# Designing a minibinder against RecX

Our target is the regulatory protein RecX from Bacteroidaceae, or possibly one domain of it.

Target sequence: MAYISRAGGNAKKKLSESEAYTRLSALCAVAEYCTADMLKKMEKWELPEGAEERIMDRLKAEKFIDEQRYARAFVRDKFRYNHWGRKRIGLELGMKGIDKNVCLDALEEIDEEEYTSMLKQLIESKKKTVKGKTPYEVKMKLMRFAAGRGFEPAEISRCLDCGDIWEE

Starting binder sequence: MVFVPRYDVEMSPDELVALLFREDQAIFEMGRQVEENPGVSDEARELVAQLVRSAKRRIARELRRRFDGYAPDEQELVREYLEALD

Here is the predicted structure of the unmutated complex.
């Protein structure tokens, strides 16, 4: 039979529409959230009928939630601190339900020189540990590594064909 | 005339965060504007980031100071805020 602690402890906390809005807006004030994040948080609560939609509409209208702003922050964070390429960042944004055009716009704001420099640095660092019997085998391992980070094959190829990486 | 809210009334975690955010609203708005403007210099971006971090630390400090006085469900909310404030 069902575990008693789950039945006895799993009743959703009831919140008024005003209490829920106050909490969500306060969270949005100190961190960036997308629509999916807010929906997930509201799933924890028992809310009046229609409150979820009204709260979401209000959060968006008052700019507590802005999907474009969210996407830009996510792109900057994942590129600069996690060293992800555009393909991986775009995939993650898509899984969060962010509109494709919003994702593309945010990804285009990555400075191209900075993007190329990051990719080059990643490949140079990886080259120090990769093993291969031929230069071609090493090149293919580096390509797989960078593709796994979400970088585009064309960008990787251009980087690998640059003489600077092979200088000793 | 500038309205200055008082802290002498016990406030829920939600109310406290909202109040302290409002007091530093210009700093948080500046942080958002820097995020939206790729032309801002690295130096200006770092200065604004420092101001935002300081404002967030102030909110976190006030929540921690009151933590033991909150009910258990409010303590869980404070933990969520502290995670968001990073």
């Amino acid at each position: 039979m069902a575990y008693i602690s789950r039945a006895g402890g799993n009743a959703k906390k009831k919140l008024s529409e005003s209490e829920a809005y106050t909490r969500l807006s306060a969270l949005c004030a100190v961190a960036e959230y997308c629509t999916a994040d807010m929906l997930k948080k509201m799933e924890k609560w028992e809310l009046p009928e229609g409150a979820e939609e009204r709260i979401m509409d209000r959060l968006k209208a008052e700019k507590f939630i802005d999907e474009q702003r969210y996407a830009r922050a996510f792109v900057r964070d994942k590129f600069r601190y996690n060293h992800w390429g555009r393909k991986r960042i775009g995939l993650e944004l898509g899984m969060k339900g962010i509109d494709k055009n919003v994702c593309l716009d945010a990804l285009e704001e990555i400075d191209e020189e900075e993007y190329t420099s990051m990719l080059k640095q990643l490949i140079e660092s990886k080259k120090k540990t990769v093993k291969g019997k031929t230069p071609y085998e090493v090149k293919m391992k580096l390509m797989r590594f960078a593709a796994g980070r979400g970088f585009e094959p064309a960008e990787i190829s251009r980087c690998l064909d640059c003489g600077d990486i092979w200088e000793e | 005339m500038v309205f200055v809210p008082r802290y002498d009334v016990e406030m829920s975690p939600d109310e406290l965060v909202a109040l302290l955010f409002r007091e530093d609203q210009a700093i948080f708005e500046m942080g958002r504007q820097v995020e939206e403007n790729p032309g801002v210099s690295d130096e200006a971006r770092e200065l604004v980031a420092q101001l935002v971090r300081s404002a967030k630390r102030r909110i976190a400090r006030e929540l921690r100071r009151r933590f033991d006085g909150y009910a258990p469900d409010e303590q869980e909310l404070v933990r969520e805020y502290l995670e968001a404030l990073d």

Every structure and binding change we discuss is a computer's prediction, and none has been observed in an experiment.

## 1. Position 81

We begin with Y to F at position 81, in the binder's third helix, and the outcome is a predicted gain in binding. The starting design has no reliable placement on the target, whereas F81 rests against the target's A26 and L27. That nonpolar patch presumably suits a ring without a hydroxyl, which is costly to bury. This design becomes the current lead.

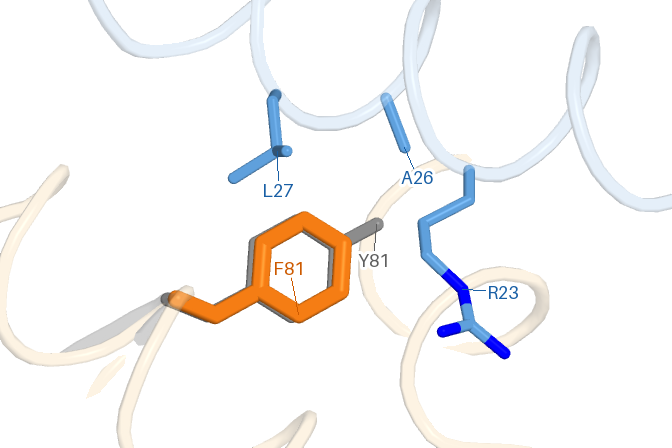
Y to F at position 81 beside target R23, A26 and L27, with the old side chain gray, the new one orange and target residues blue. Only one of the repeated predictions is pictured each time, with dashes for its possible hydrogen bonds; the text goes by what most predictions agree on, which may be fewer bonds.

## 2. Position 29

Here E to R at position 29, in the first helix, keeps predicted binding about steady. Neither side chain makes lasting contact with the target, which probably explains why reversing the charge matters so little. We keep the current lead.

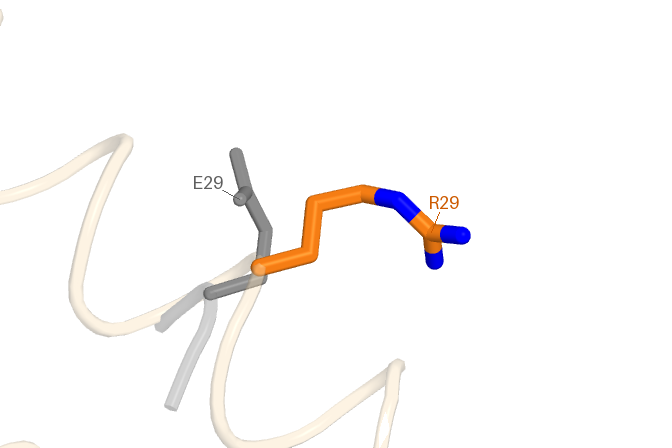
E to R at position 29, with no target residue near enough to draw.

## 3. Positions 56 and 85

Together, K to F at position 56 and L to K at position 85 are likely to be very detrimental to binding. In the current lead, K56 on the second helix hydrogen-bonds to the backbone of target V30, while L85 on the third leans against that same residue. Phenylalanine's side chain cannot make that bond, and lysine puts a charge into a greasy contact. The variant has no dependable placement, and we drop it without knowing which substitution costs more.

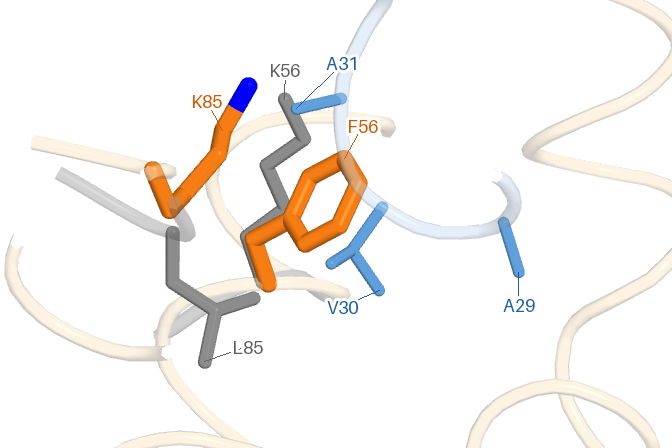
K to F at position 56 and L to K at position 85, overlaid on the earlier pose near target A29, V30 and A31.

## 4. Positions 45 and 77

With R to K at position 45 and L to W at position 77, the modelled grip neither tightens nor loosens appreciably. Position 45, on the second helix, has no stable contact either way. On the third helix, L77 lies against target R23; tryptophan keeps that contact, reaches target A26 and hydrogen-bonds to the R23 backbone.

The binder also shifts. Its D73 gains a salt bridge to target R23, but its V17 leaves target A26. Such trades may cancel, and the current lead stays.

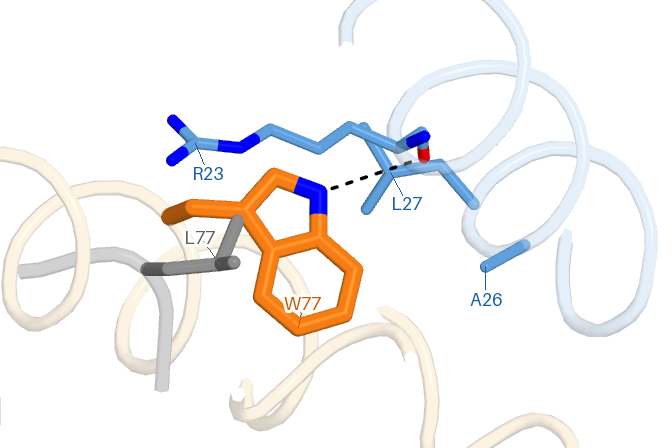
L to W at position 77, with target R23, A26 and L27.

## 5. Position 85

The outcome of L to R at position 85 is a predicted loss of binding. Leucine covers target V30, but with arginine the binder cannot be placed with any certainty. This lone substitution suggests that a charged side chain is a poor partner for that valine. We keep L85.

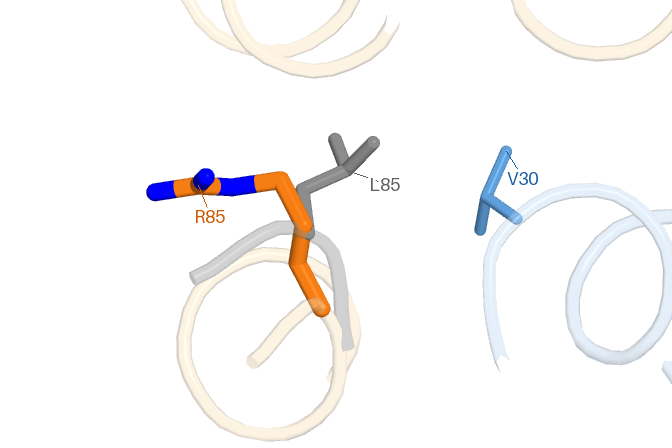
L to R at position 85, overlaid on the earlier pose beside target V30.

## 6. Position 36

E to Y at position 36, in the first helix, leaves computed binding much as it is. The glutamate only grazes target R69, while the tyrosine lies against target R72. Aromatic rings can pair well with arginine, but this contact brings no evident benefit, so E36 stays.

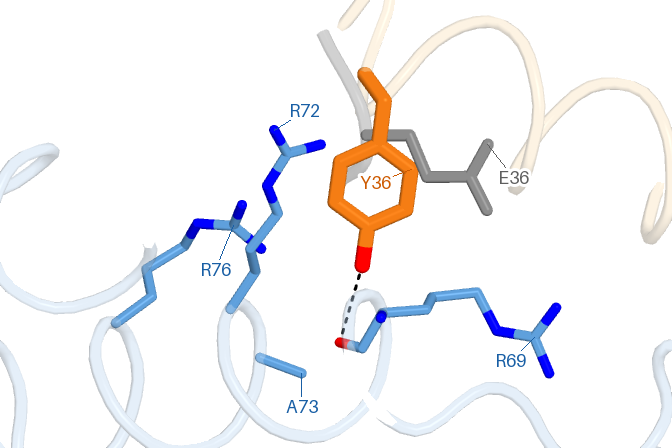
E to Y at position 36, among target R69, R72, A73 and R76.

## 7. Positions 81 and 85

Combining F to Y at position 81 with L to G at position 85 is expected to harm binding severely. The hydroxyl returns to the ring that sits on target A26 and L27, and the side chain covering target V30 disappears. No trustworthy pose remains. Both substitutions plausibly weaken the third helix's nonpolar face, and we keep neither.

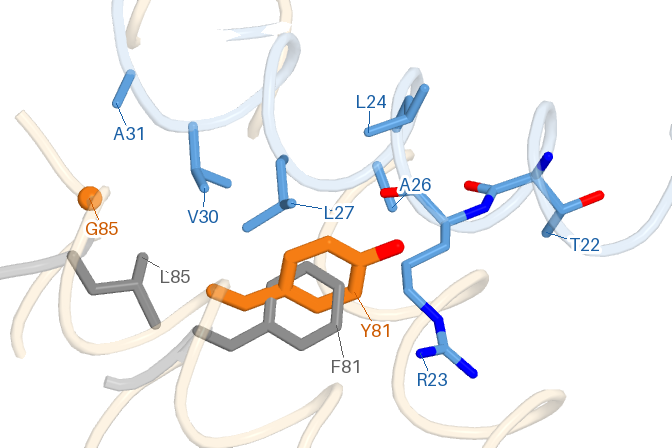
F to Y at position 81 and L to G at position 85, overlaid on the earlier pose near target A26, L27 and V30.

## 8. Position 32

With R to H at position 32, in the first helix, the predicted grip loosens. The arginine presses against target R69 despite their shared positive charge. Histidine keeps that contact without the repulsion, and binder E36 gains a salt bridge to R69. However, E36 also nears the negative target D66, and binder D14 leaves target T22. These mixed changes offer no clear explanation. The current lead stands.

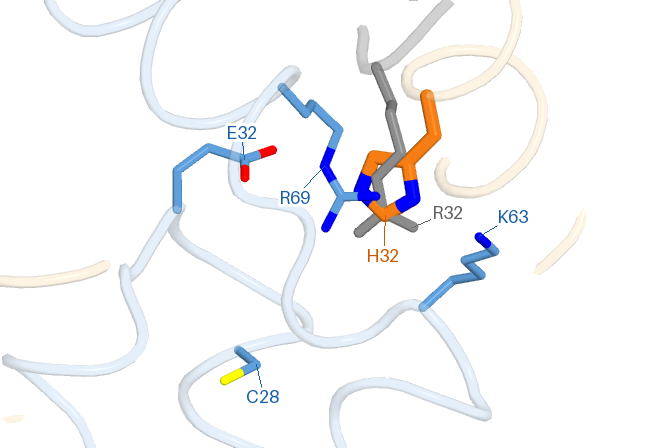
R to H at position 32, with target C28, E32, K63 and R69.

## 9. Positions 11 and 19

Next come M to L at position 11, in a loop, and L to A at position 19, in the first helix, and the outcome is a gain in predicted binding. Neither position touches the target consistently, before or after, so contacts cannot tell us why. An effect on the binder's own fold is possible. Both substitutions enter the current lead.

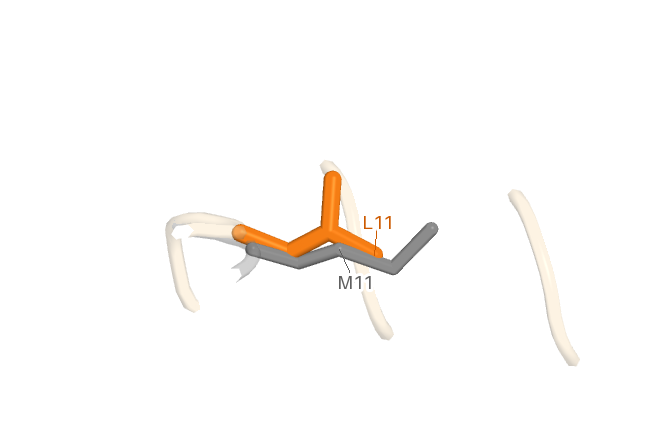
M to L at position 11, with no target residue within drawing range.

## 10. Position 21

Here F to V at position 21 raises modelled binding. Both side chains meet target A29 from the first helix, and the other changes lie farther off. Binder E35 now touches target R69, binder E36 forms a salt bridge with it, and binder R45 settles against target R76. Perhaps the smaller side chain lets the binder seat itself better along these arginines. We carry V21 forward.

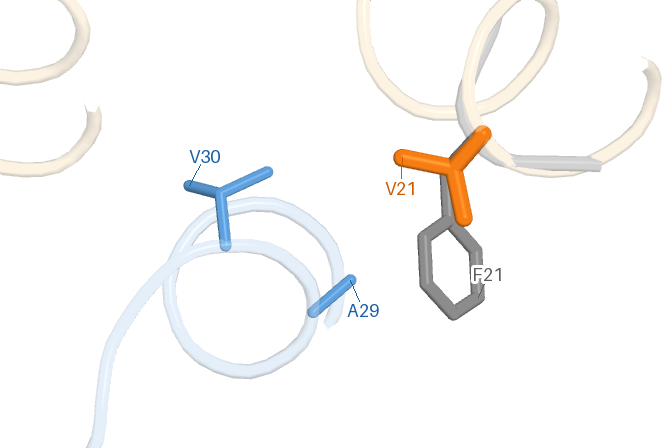
F to V at position 21, beside target A29 and V30.

## 11. Positions 17 and 84

V to S at position 17 with A to L at position 84 is likely to be highly detrimental to binding. V17, on the first helix, sits against target A26, and A84, on the third, just brushes target L27, V30, A31 and Y33. The variant has no convincing placement. Serine may give up a useful nonpolar contact, or leucine may crowd its neighbors. We discard the pair.

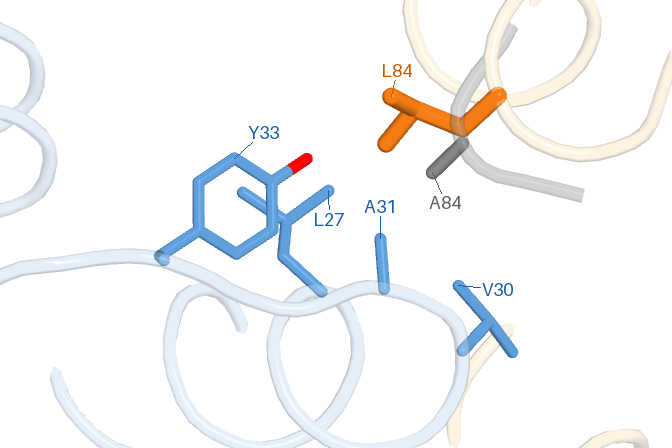
A to L at position 84, with target L27, V30, A31 and Y33.

## 12. Position 84

With only A to V at position 84, the computed grip is essentially unchanged. Valine turns alanine's glancing contact with target A31 into a firmer one, and binder F81 reaches target V30. There seems to be room for a little more bulk, but no reward for it. A84 stays.

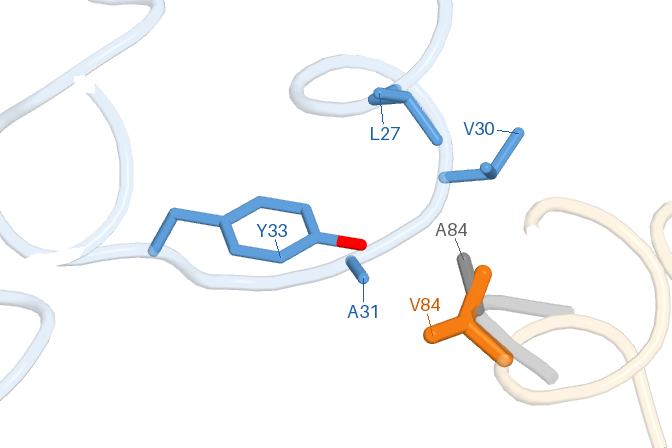
A to V at position 84, facing target L27, V30, A31 and Y33.

## 13. Positions 28 and 36

The outcome of F to T at position 28 with E to K at position 36 is a large predicted loss of binding. In the current lead's first helix, F28 skims target A29 and V30, while E36 forms a salt bridge with target R69 and a backbone hydrogen bond to target R72. The variant cannot be placed reliably. A lysine facing arginines is a natural suspect, although losing the ring could also matter. We take neither substitution.

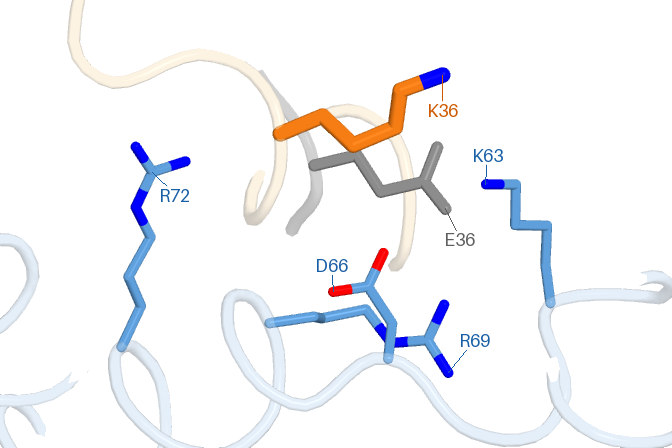
E to K at position 36, with target K63, D66, R69 and R72.

## 14. Position 81

F to M at position 81 sharply lowers predicted binding. Where phenylalanine sits firmly on target A26 and L27, methionine makes only faint contact with them and with target R23. Recalling the tyrosine, we can infer that this site favors a side chain that is both broad and nonpolar. F81 stays.

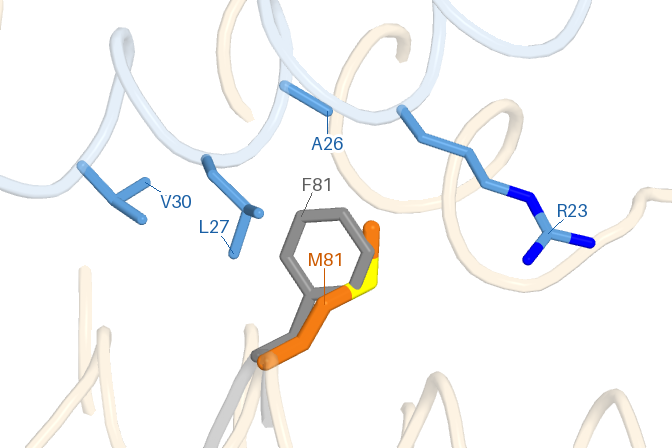
F to M at position 81, near target R23, A26, L27 and V30.

## 15. Positions 5 and 32

P to G at position 5 with R to K at position 32 is likely to benefit binding. Position 5, in a loop, has no persistent target contact either way. Like arginine, lysine lies against the similarly charged target R69, but it adds a hydrogen bond to the backbone of target C28 and a salt bridge with target E32. Those bonds are an appealing explanation, though the glycine may contribute. Both substitutions join the current lead.

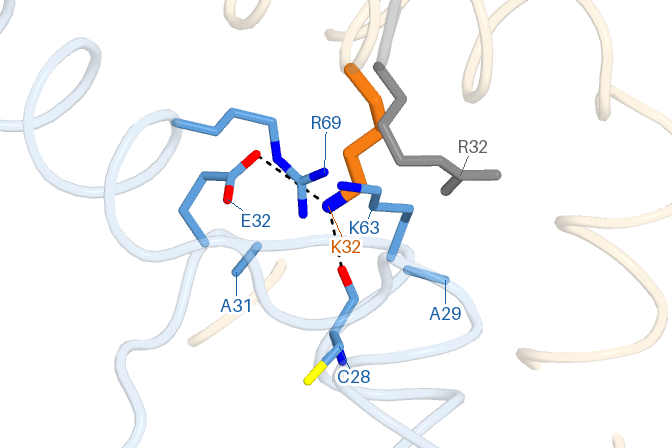
R to K at position 32, with target C28, E32 and R69.

## 16. Positions 32 and 45

With K to R at position 32 and R to K at position 45, the modelled grip loosens greatly. R32 loses lysine's bonds to target C28 and E32 and only grazes target R69. K45 gives up the contact with target R76 that R45 now makes, and binder E35 leaves target R69 and A73. Both substitutions preserve charge, so shape and reach probably matter at one or both sites. We keep the current lead.

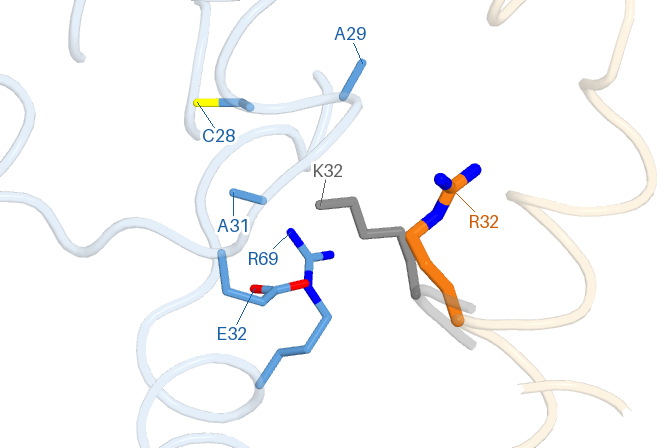
K to R at position 32, near target C28, E32 and R69.

## 17. Positions 32 and 85

For K to Y at position 32 with L to V at position 85, the outcome is a steep fall in computed binding. Tyrosine still touches target R69 but lacks lysine's bonds to target C28 and E32, and binder E35 slips off target A73. Valine, like leucine, meets target V30. The contacts point toward position 32 without clearing the shorter valine, and we adopt neither.

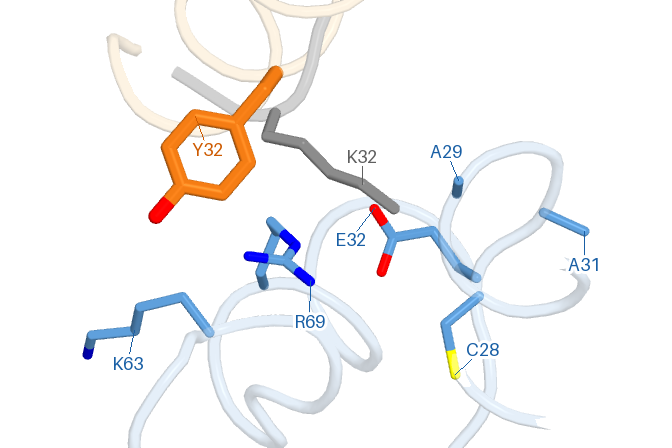
K to Y at position 32, alongside target C28, E32 and R69.

## 18. Positions 21 and 42

Here V to L at position 21 with D to Y at position 42 lowers predicted binding substantially. Leucine keeps valine's contact with target A29 and adds target V30. On the second helix, D42 forms a salt bridge with target R80, despite the nearby negative target E114, whereas tyrosine finds no steady partner. Binder E35 again leaves target A73. The lost bridge, the extra bulk at position 21, or both could be responsible. The current lead remains.

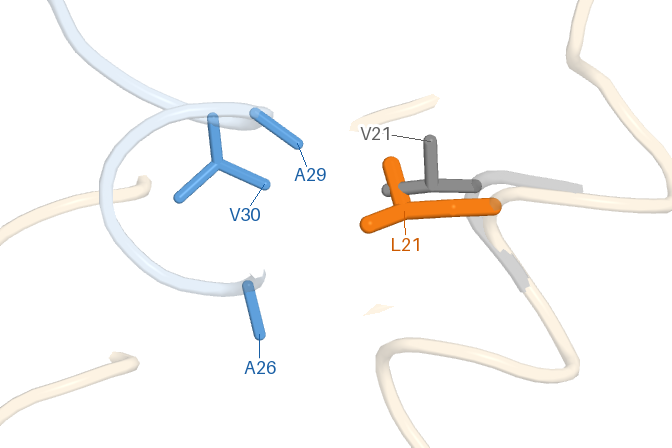
V to L at position 21, with target A26, A29 and V30.

## What this target wants

Our best design is design 15, which carries G5, L11, A19, V21, K32 and F81. It has a confidently modelled interface and is predicted to bind far better than the start.

Final binder sequence: MVFVGRYDVELSPDELVAALVREDQAIFEMGKQVEENPGVSDEARELVAQLVRSAKRRIARELRRRFDGYAPDEQELVREFLEALD

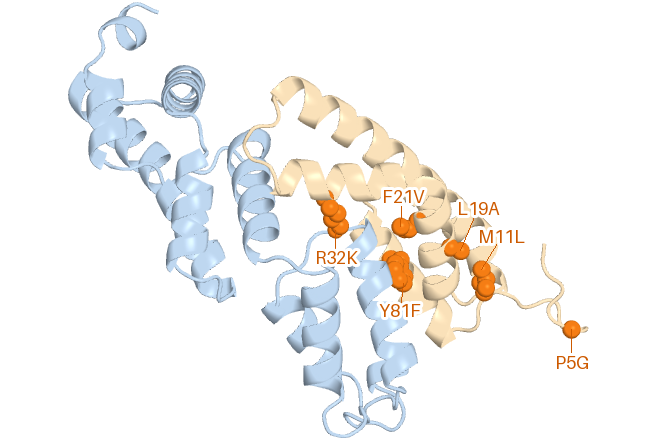
The final complex, with the target pale blue, the binder pale orange and side chains that differ from the start as orange spheres.

The predictions favor nonpolar cover over the target's A26, L27, A29 and V30. On the binder, that means phenylalanine at 81, leucine at 85 and a compact valine at 21, supported by V17 and F28.

Around this patch, they favor well-placed charges, although the evidence comes mostly from paired substitutions and modelled contacts. Binder K32 engages target E32 and the C28 backbone, and binder K56 bonds to the target's V30 backbone. The binder's acidic E35, E36, D42, D73 and E80 pair with target R76, R69, R80, K13 and K41, respectively.

The predictions argue against tyrosine or methionine at binder position 81, a positive charge at 85, and histidine at 32. More tentatively, they discourage arginine or tyrosine in place of K32, and removing the acids at 36 and 42 once their salt bridges have formed. Extra bulk at 77 or 84 adds contacts but shows no clear predicted benefit.